Target, lysine--tRNA ligase from a Chloroflexota bacterium (possibly a single domain of it): MPAEAADLHADQRRFLARLADRVRSAAGAPDSGDDWQSLIFDIARAEDVPPRRAFEAIYLAFLGRPNGPRAGWLLASLDRGFVRERAWEASGWTAAGPPERLPVGG

Starting binder, a 117-residue nanobody: QVQLQESGGGLVQPGGSLRLSCAASGFTASKYEMRWYRQAPGEEREFVAFIIGILATTNYADSVKGRFTISRDNGKNTLYLQMNSLKPEDTAVYFCVAILGPRRISWGQGTQVTVSS

A model of the two together, with the target as the first chain:
Amino acid sequence: MPAEAADLHADQRRFLARLADRVRSAAGAPDSGDDWQSLIFDIARAEDVPPRRAFEAIYLAFLGRPNGPRAGWLLASLDRGFVRERAWEASGWTAAGPPERLPVGG
Amino acid sequence: QVQLQESGGGLVQPGGSLRLSCAASGFTASKYEMRWYRQAPGEEREFVAFIIGILATTNYADSVKGRFTISRDNGKNTLYLQMNSLKPEDTAVYFCVAILGPRRISWGQGTQVTVSS
């Protein structure tokens, strides 16, 4: 299912781009679930994105649905390179949909 | 070297069960999104299920929901697909897939599942 029309909006794509950028820097790379949670809130505040919409962006990018477990813990359980690359890819999803790759489930 | 090796396929009667395994090496499977796909002859590859994250968040194609269970054993770096209440429509080659990154999608060789009287 393409995510473009129903799932991510421009503010959420901007949030994901900033997440990818912050994770790329070794000095800003979070470690624990709480570190990730704090980073999510910091980016949301800096980008003027309500936290609810920032969490939704993460769930859509990583789970293909608008809800999920605590976002900081989800990201903490994943490889940092994977997190960065998925967030960057999702930030580029447009009305035309995600790039031609394996679809996120369902 | 990233490698995925499926096993556990075979011939089974309708209503039967099989458990597929996928031994992963060269990476830590629990840190990535892992999927099962299947492909019936003449058809496109079809999503079956995924598992991601430490809480083992899962999702399933509607056609298998309630009958198939994706799981993993992190100690063995192994992904599983428990298939119950099998139907002839489930006949396909089943592939283990690791999503390592946007240009790093690794596929296993596949294991044949045949559901027939």
């Amino acid at each position: 299912m393409p995510a473009e029309a129903a799932d991510l909006h421009a503010d959420q794509r901007r949030f994901l781009a900033r997440l990818a950028d912050r994770v790329r820097s070794a000095a800003g790379a979070p470690d624990s679930g709480d570190d990730w949670q704090s980073l999510i809130f910091d980016i949301a505040r800096a980008e003027d994105v309500p936290p609810r919409r920032a969490f939704e962006a993460i769930y859509l990018a990583f789970l293909g649905r608008p809800n999920g477990p605590r976002a900081g813990w989800l990201l903490a359980s994943l490889d940092r390179g994977f997190v960065r690359e998925r967030a960057w890819e999702a930030s580029g999803w447009t009305a035309a949909g995600p790039p031609e790759r394996l679809p996120v489930g369902g | 070297q990233v490698q995925l090796q499926e096993s556990g396929g075979g011939l089974v009667q309708p209503g039967g069960s099989l458990r597929l395994s996928c031994a992963a090496s060269g990476f830590t499977a629990s840190k990535y999104e892992m999927r099962w796909y299947r492909q019936a002859p003449g058809e496109e590859r079809e999503f079956v299920a995924f598992i991601i994250g430490i809480l083992a968040t899962t999702n399933y194609a509607d056609s298998v929901k309630g009958r198939f269970t994706i799981s993993r054993d992190n100690g063995k770096n192994t992904l599983y697909l428990q298939m119950n209440s099998l139907k002839p429509e489930d006949t396909a080659v089943y592939f283990c897939v690791a999503i390592l990154g946007p240009r790093r999608i690794s596929w296993g060789q596949g294991t044949q599942v045949t559901v027939s009287s």

The site is largely helical. The target offers hydrophobic side chains at F62, L63, P69, W73, L74, L78 and F82, backbone groups from A76 to D79, and charges at D79, E85, R86 and E89. Its loops also supply R65, L102 and P103. Numbering is sequential along each chain and follows no antibody scheme.

Every structure and binding outcome here comes from computation, and none has been measured. Each variant is built on the working design, meaning the best so far, and compared with it.

## Variant 1: I99Q

Binder I99, in CDR3, rests against target F82 and L102. Carrying I99Q, the binder is predicted to interact more weakly than the starting design. Q99 keeps target F82 but loses L102. Elsewhere, binder I52 reaches target F62, and binder T58 loses its backbone hydrogen bond to target R65. A polar amide probably suits these greasy neighbours poorly.

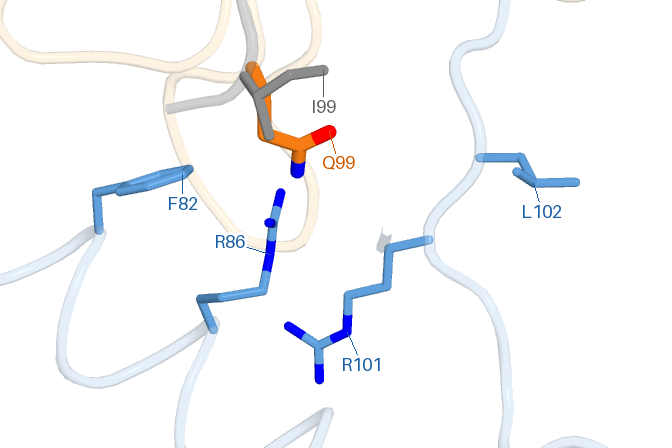
I99Q near target F82, R86, R101 and L102, with the old side chain gray, the new one orange and target residues blue. In every panel, a dashed line is a polar contact in that particular model; the description keeps to bonds found in a majority of the models.

## Variant 2: G53D

Binder G53, in CDR2, just grazes target L74, S77 and L78. Under G53D, the modelled interface becomes much weaker. The variant cannot be placed reliably, so its contacts are unknown. Plausibly there is little room here for a side chain, especially a charged one beside leucines.

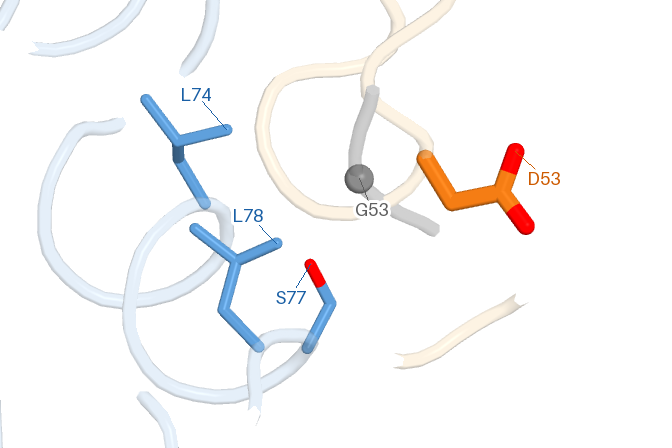
G53D laid onto the earlier design's pose, with target L74, S77 and L78.

## Variant 3: L100E

Binder L100, in CDR3, lies at the fringe of target F82 and E85. By prediction, the L100E variant may well bind less tightly than the working design. Again no dependable pose emerges. Repulsion from target E85 is a reasonable guess, and the starting sequence stays in place.

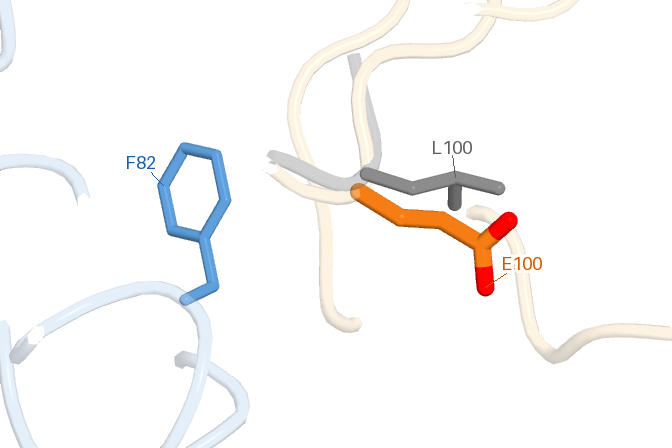
L100E beside target F82.

## Variant 4: K31R/I99V

Binder K31, in CDR1, lies against target D79 and shares a backbone hydrogen bond with it, while binder I99 contacts target F82 and L102. With K31R/I99V, the predicted interaction is stronger, and this becomes the working design.

R31 keeps the old contacts and adds hydrogen bonds to the target backbone at A76, S77 and L78, while V99 only skims target F82 and R86. Binder F50 also meets target P2, and binder N59 bonds to the backbone of target L63. Arginine is well suited to gathering backbone carbonyls at a helix end, but the replacements arrive together, so neither can claim the gain.

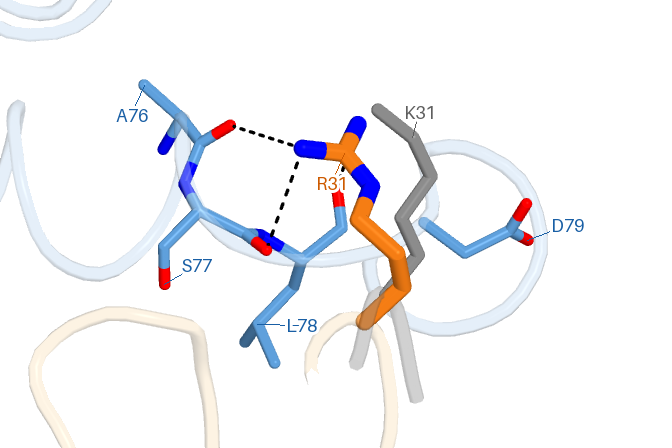
K31R with target A76, S77, L78 and D79.

## Variant 5: R31S/R103T

Binder R31 engages target A76 through D79, whereas binder R103, in CDR3, has no lasting partner. Under R31S/R103T, the interface is expected to weaken. S31 retains target D79 but loses the bonds to A76, S77 and L78, and T103 remains unengaged. The cost could come from shortening residue 31 or from removing positive charge near an acidic surface.

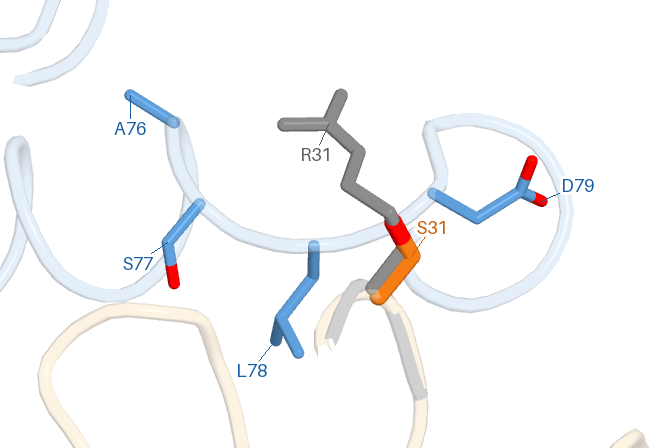
R31S with target A76, S77, L78 and D79.

## Variant 6: P102V

Binder P102, in CDR3, leans on target E85. Taken alone, P102V is predicted to bind about as tightly as the working design, and it is not kept. V102 contacts target E85 and E89 and makes a backbone hydrogen bond to E85, probably through the NH that proline lacks. Binder I105 gains target P103 while binder F50 loses target P2. The new contacts may merely offset the loss of proline's rigidity.

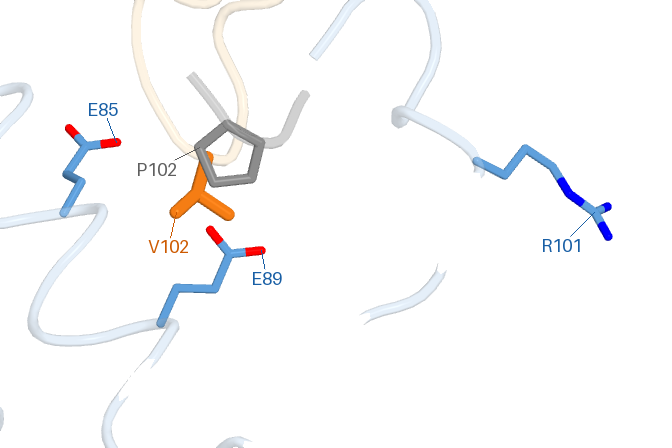
P102V with target E85, E89 and R101.

## Variant 7: R104L

Binder R104, in CDR3, makes no persistent target contact. Carrying R104L, the binder forms a weaker computed interaction. Leucine finds no partner either, while binder R31 loses its bond to target S77 and binder F50 leaves target P2. The effect looks indirect, perhaps through charge or loop shape.

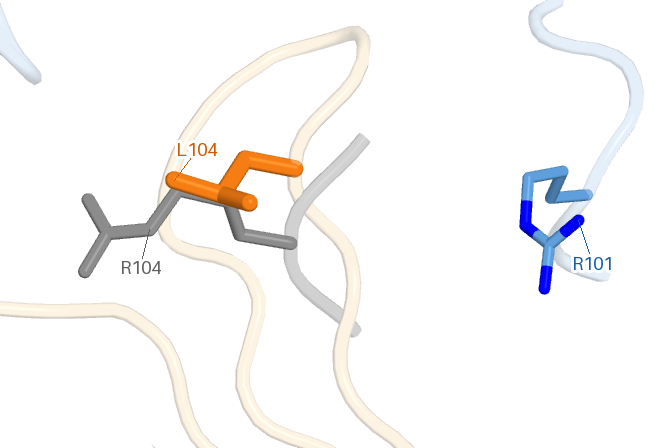
R104L with target R101.

## Variant 8: I54K

Binder I54, in CDR2, sits against target S77 and hydrogen-bonds to it through its own backbone. Under I54K, the predicted interface becomes stronger, and the replacement is carried forward. K54 keeps those contacts and adds a backbone-to-backbone bond with S77. Binder L55 also reaches target S77, and binder R45 meets target V104. No salt bridge appears, so lysine may help by letting the loop settle or by tolerating solvent better.

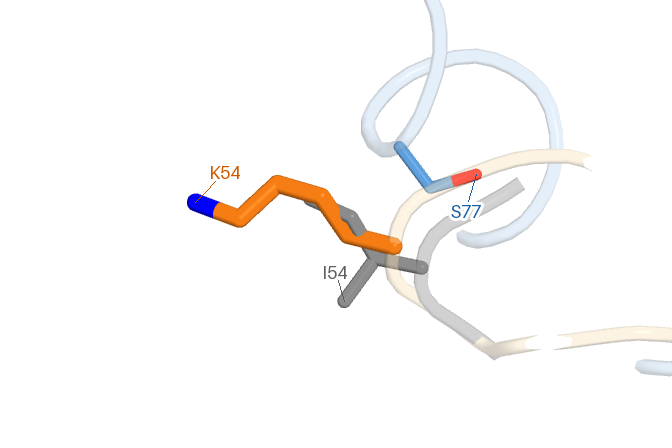
I54K beside target S77.

## Variant 9: R31K

In the working design, binder R31 bonds to the backbone of target L78 and holds D79. On its own, R31K is expected to bind about as tightly, so arginine stays. Lysine loses the L78 bond but keeps D79, which suggests that arginine's extra bonding adds little over another long, positive side chain.

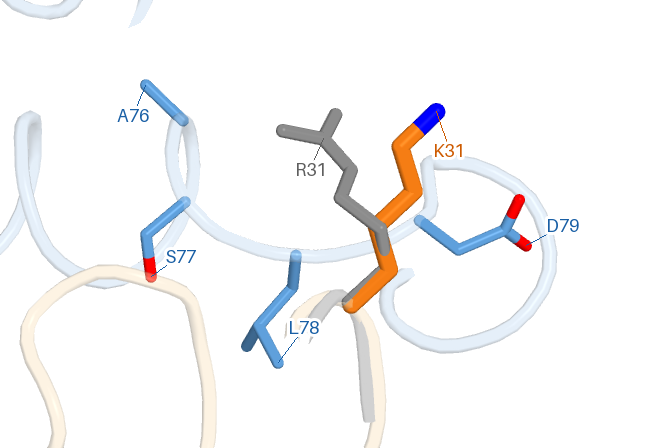
R31K with target A76, S77, L78 and D79.

## Variant 10: T57P/P102L

Binder T57, in CDR2, touches target L63, and binder P102 touches target E85. With T57P/P102L, the modelled interaction roughly matches that of the working design, and neither replacement is adopted. P57 adds target P69, while the binder's new L102 adds target E89 and a backbone bond to E85. However, binder K54 loses its backbone-to-backbone bond, binder L55 trades target S77 for L74, and binder R45 leaves target V104. Gains and losses may cancel.

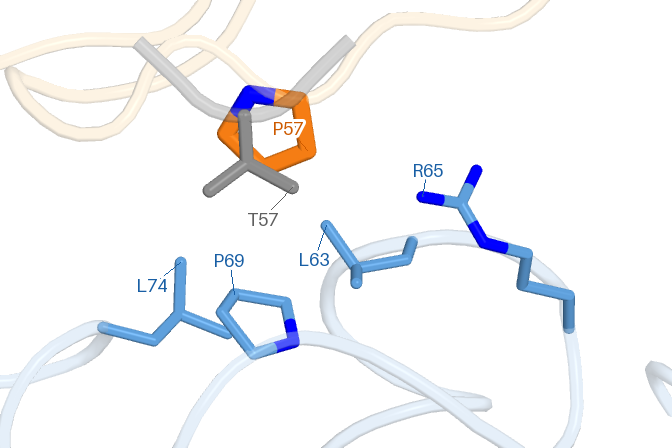
T57P with target L63, R65, P69 and L74.

## Variant 11: S30T/G101K

Binder S30, in CDR1, brushes target S77, and binder G101, in CDR3, brushes target F82 and E85. Under S30T/G101K, the computed interface becomes far weaker. T30 remains marginal, and K101 lies against E85 without forming a salt bridge. These contacts do not explain the drop. CDR3 may need glycine's backbone freedom, although S30T cannot be cleared.

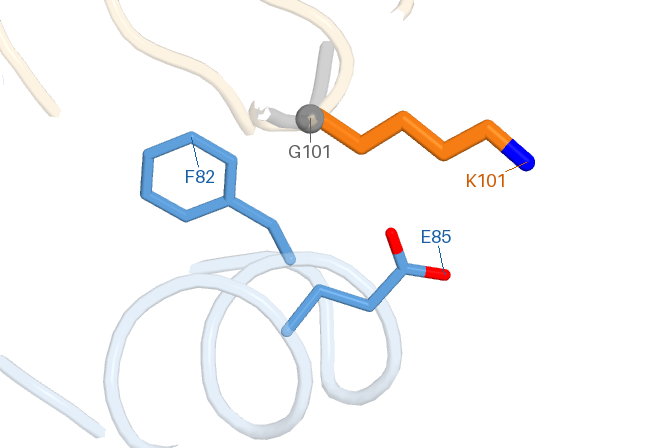
G101K with target F82 and E85.

## Variant 12: L55M

Binder L55, in CDR2, nestles among target P69, W73 and S77. Taken alone, L55M is predicted to bind less tightly. Methionine keeps P69 and W73 but loses S77, and binder K54 loses its backbone-to-backbone bond there too. Branched leucine probably supports this loop better than flexible methionine does.

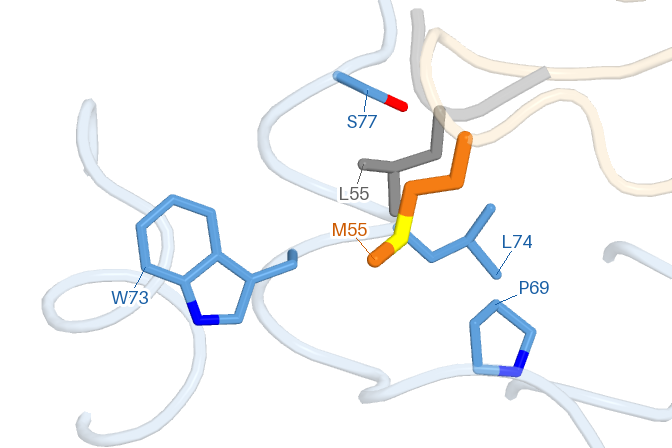
L55M with target P69, W73, L74 and S77.

## Variant 13: T57V

Binder T57 still rests on target L63. Carrying T57V, the binder forms a stronger predicted interaction and becomes the working design. V57 spans target L63 and P69, and binder R35 no longer sits close to the like charge of target R86. Exchanging a hydroxyl for a methyl likely suits this nonpolar patch. Proline also reached P69, but it constrains the backbone and came with a second replacement.

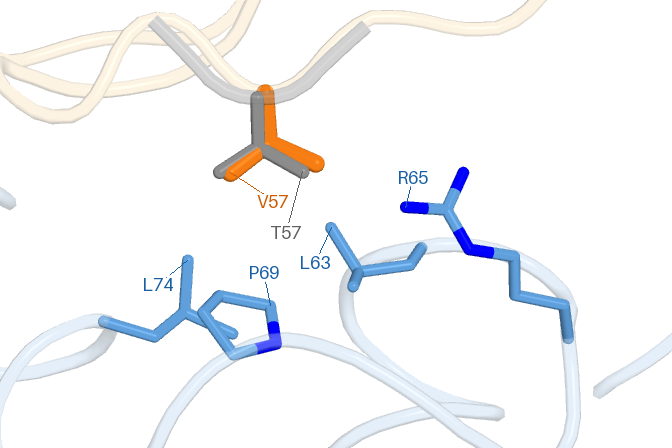
T57V with target L63, R65, P69 and L74.

## Variant 14: Y32S/L100F

Binder Y32, in CDR1, hydrogen-bonds to target D79 and lies against D79 and F82, while binder L100 skims target F82 and E85. Under Y32S/L100F, the interface is predicted to weaken sharply. S32 holds no stable contact, and F100 stays peripheral. Binder R31 stops packing against target D79, and binder R35 again approaches target R86. Losing the tyrosine is the likelier cause, though this pair does not isolate it.

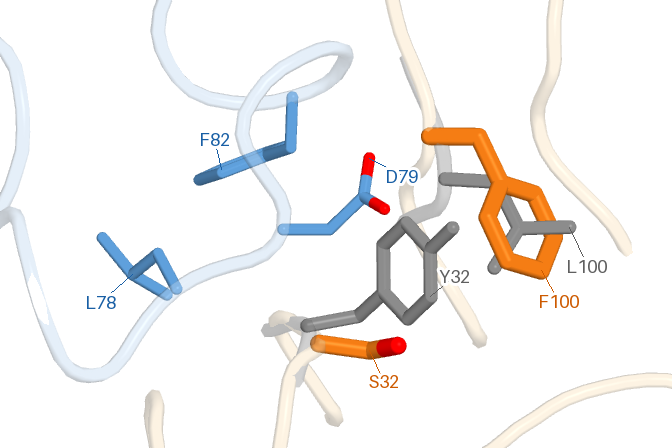
Y32S/L100F with target L78, D79 and F82.

## Variant 15: R35L

Binder R35, in CDR1, contacts target L102. By prediction, the R35L variant may well bind less tightly than the working design. L35 has no consistent partner, and a new salt bridge from binder R104 to target E85 evidently does not compensate. Leucine may simply lack arginine's reach.

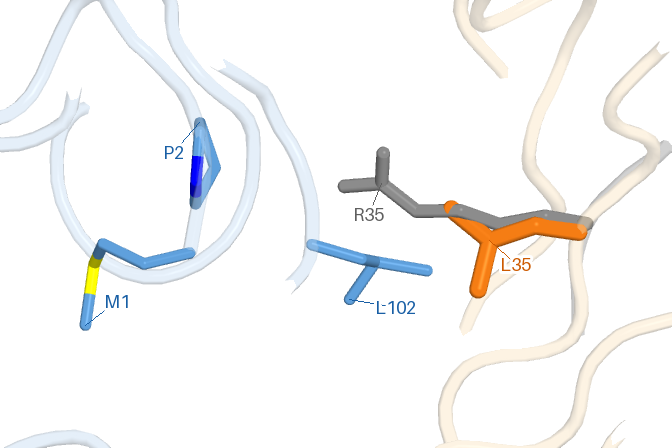
R35L with target M1, P2 and L102.

## Variant 16: R31K

With V57 in place, binder R31 bonds to the target backbone from A76 through D79. Carrying R31K, the binder is modelled to interact about as strongly, and arginine is retained. Lysine keeps only the D79 contacts, while binder R103 picks up target P99. As before, arginine's side-chain hydrogen bonds appear dispensable.

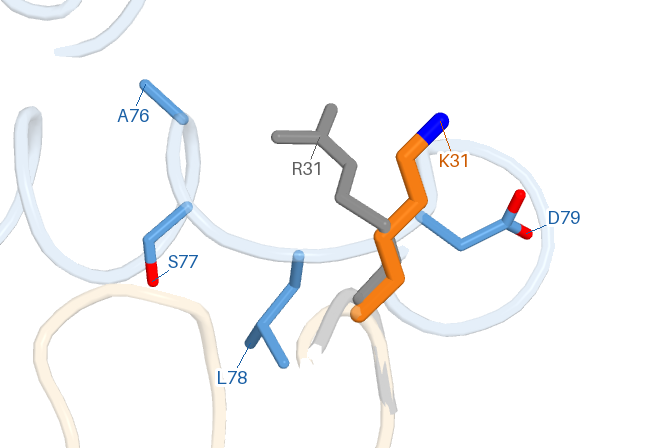
R31K beside target A76, S77, L78 and D79.

## Variant 17: E33Q

Binder E33, in CDR1, lies on target F82 and forms a salt bridge with target R86. Under E33Q, the predicted interface becomes much weaker. Q33 loses both partners and only grazes target F62, and binder I52 also slips off F82. Since glutamine is nearly the same size as glutamate, the charge is probably what matters.

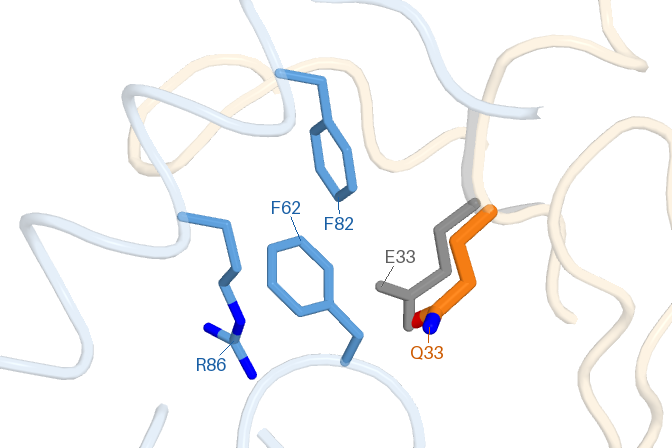
E33Q with target F62, F82 and R86.

## Variant 18: Y32G

Binder Y32 bridges target D79 and F82. Taken alone, Y32G is expected to bind far less tightly. G32 has only a glancing contact with target L78. Once more, binder R31 loses its packing against target D79 and binder R35 nears target R86. The resemblance to Y32S/L100F supports tyrosine as an anchor that also positions its neighbours.

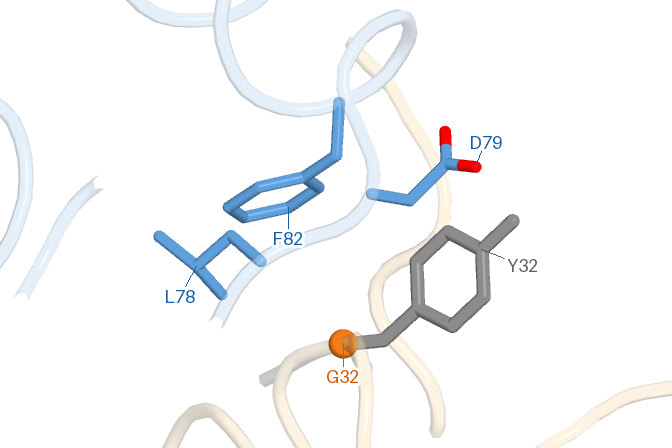
Y32G with target L78, D79 and F82.

## Variant 19: V99I/I105T

In CDR3, binder V99 lightly touches target F82, R86 and L102, and binder I105 rests on target L102. With V99I/I105T, the computed interaction about matches that of the working design, which is kept. I99 only skims F82 and R86, and T105 has no regular partner. Either both replacements matter little or their effects cancel.

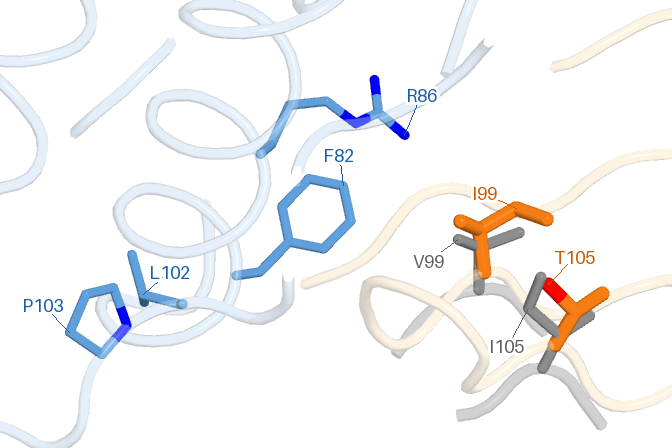
V99I/I105T with target F82, R86, L102 and P103.

## What the target asks of a binder

The best design overall carries K31R/I54K/T57V/I99V. It is predicted to bind far better than the start, with a confidently modelled interface.

Its sequence: QVQLQESGGGLVQPGGSLRLSCAASGFTASRYEMRWYRQAPGEEREFVAFIIGKLAVTNYADSVKGRFTISRDNGKNTLYLQMNSLKPEDTAVYFCVAVLGPRRISWGQGTQVTVSS

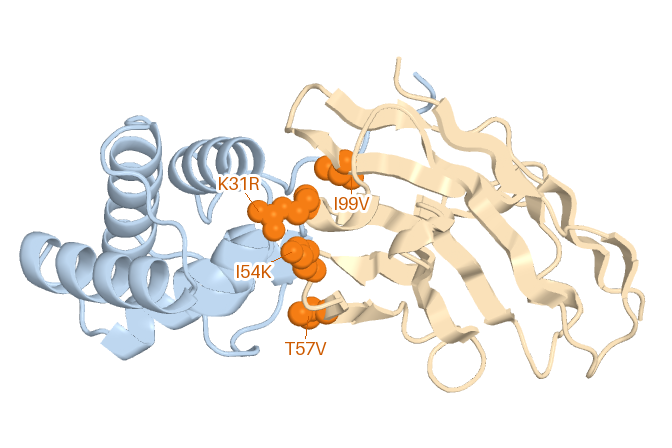
The whole final complex, with the target pale blue, the binder pale orange and side chains that differ from the start as orange spheres.

In CDR1, the predictions most clearly favor tyrosine at binder position 32, against target D79 and F82, and a negative charge at binder 33, facing target R86. Arginine and lysine serve about equally at binder 31, while arginine is preferred to leucine at 35.

In CDR2, they favor a close fit around target S77, with binder G53, K54 and L55, the last also covering target P69 and W73. Small, nonpolar valine at binder 57 suits target L63 and P69.

In CDR3, they favor an aliphatic residue over glutamine at binder 99, without clearly separating valine from isoleucine. Binder 102 is tolerant, and extra contacts there bring no predicted gain.

The predictions argue against acids at binder 53 or 100, shrinking Y32, neutralizing E33, methionine at 55, leucine at 104 and the S30T/G101K pair. Overall, they reward keeping the CDR1 anchors while refining the fit of CDR2.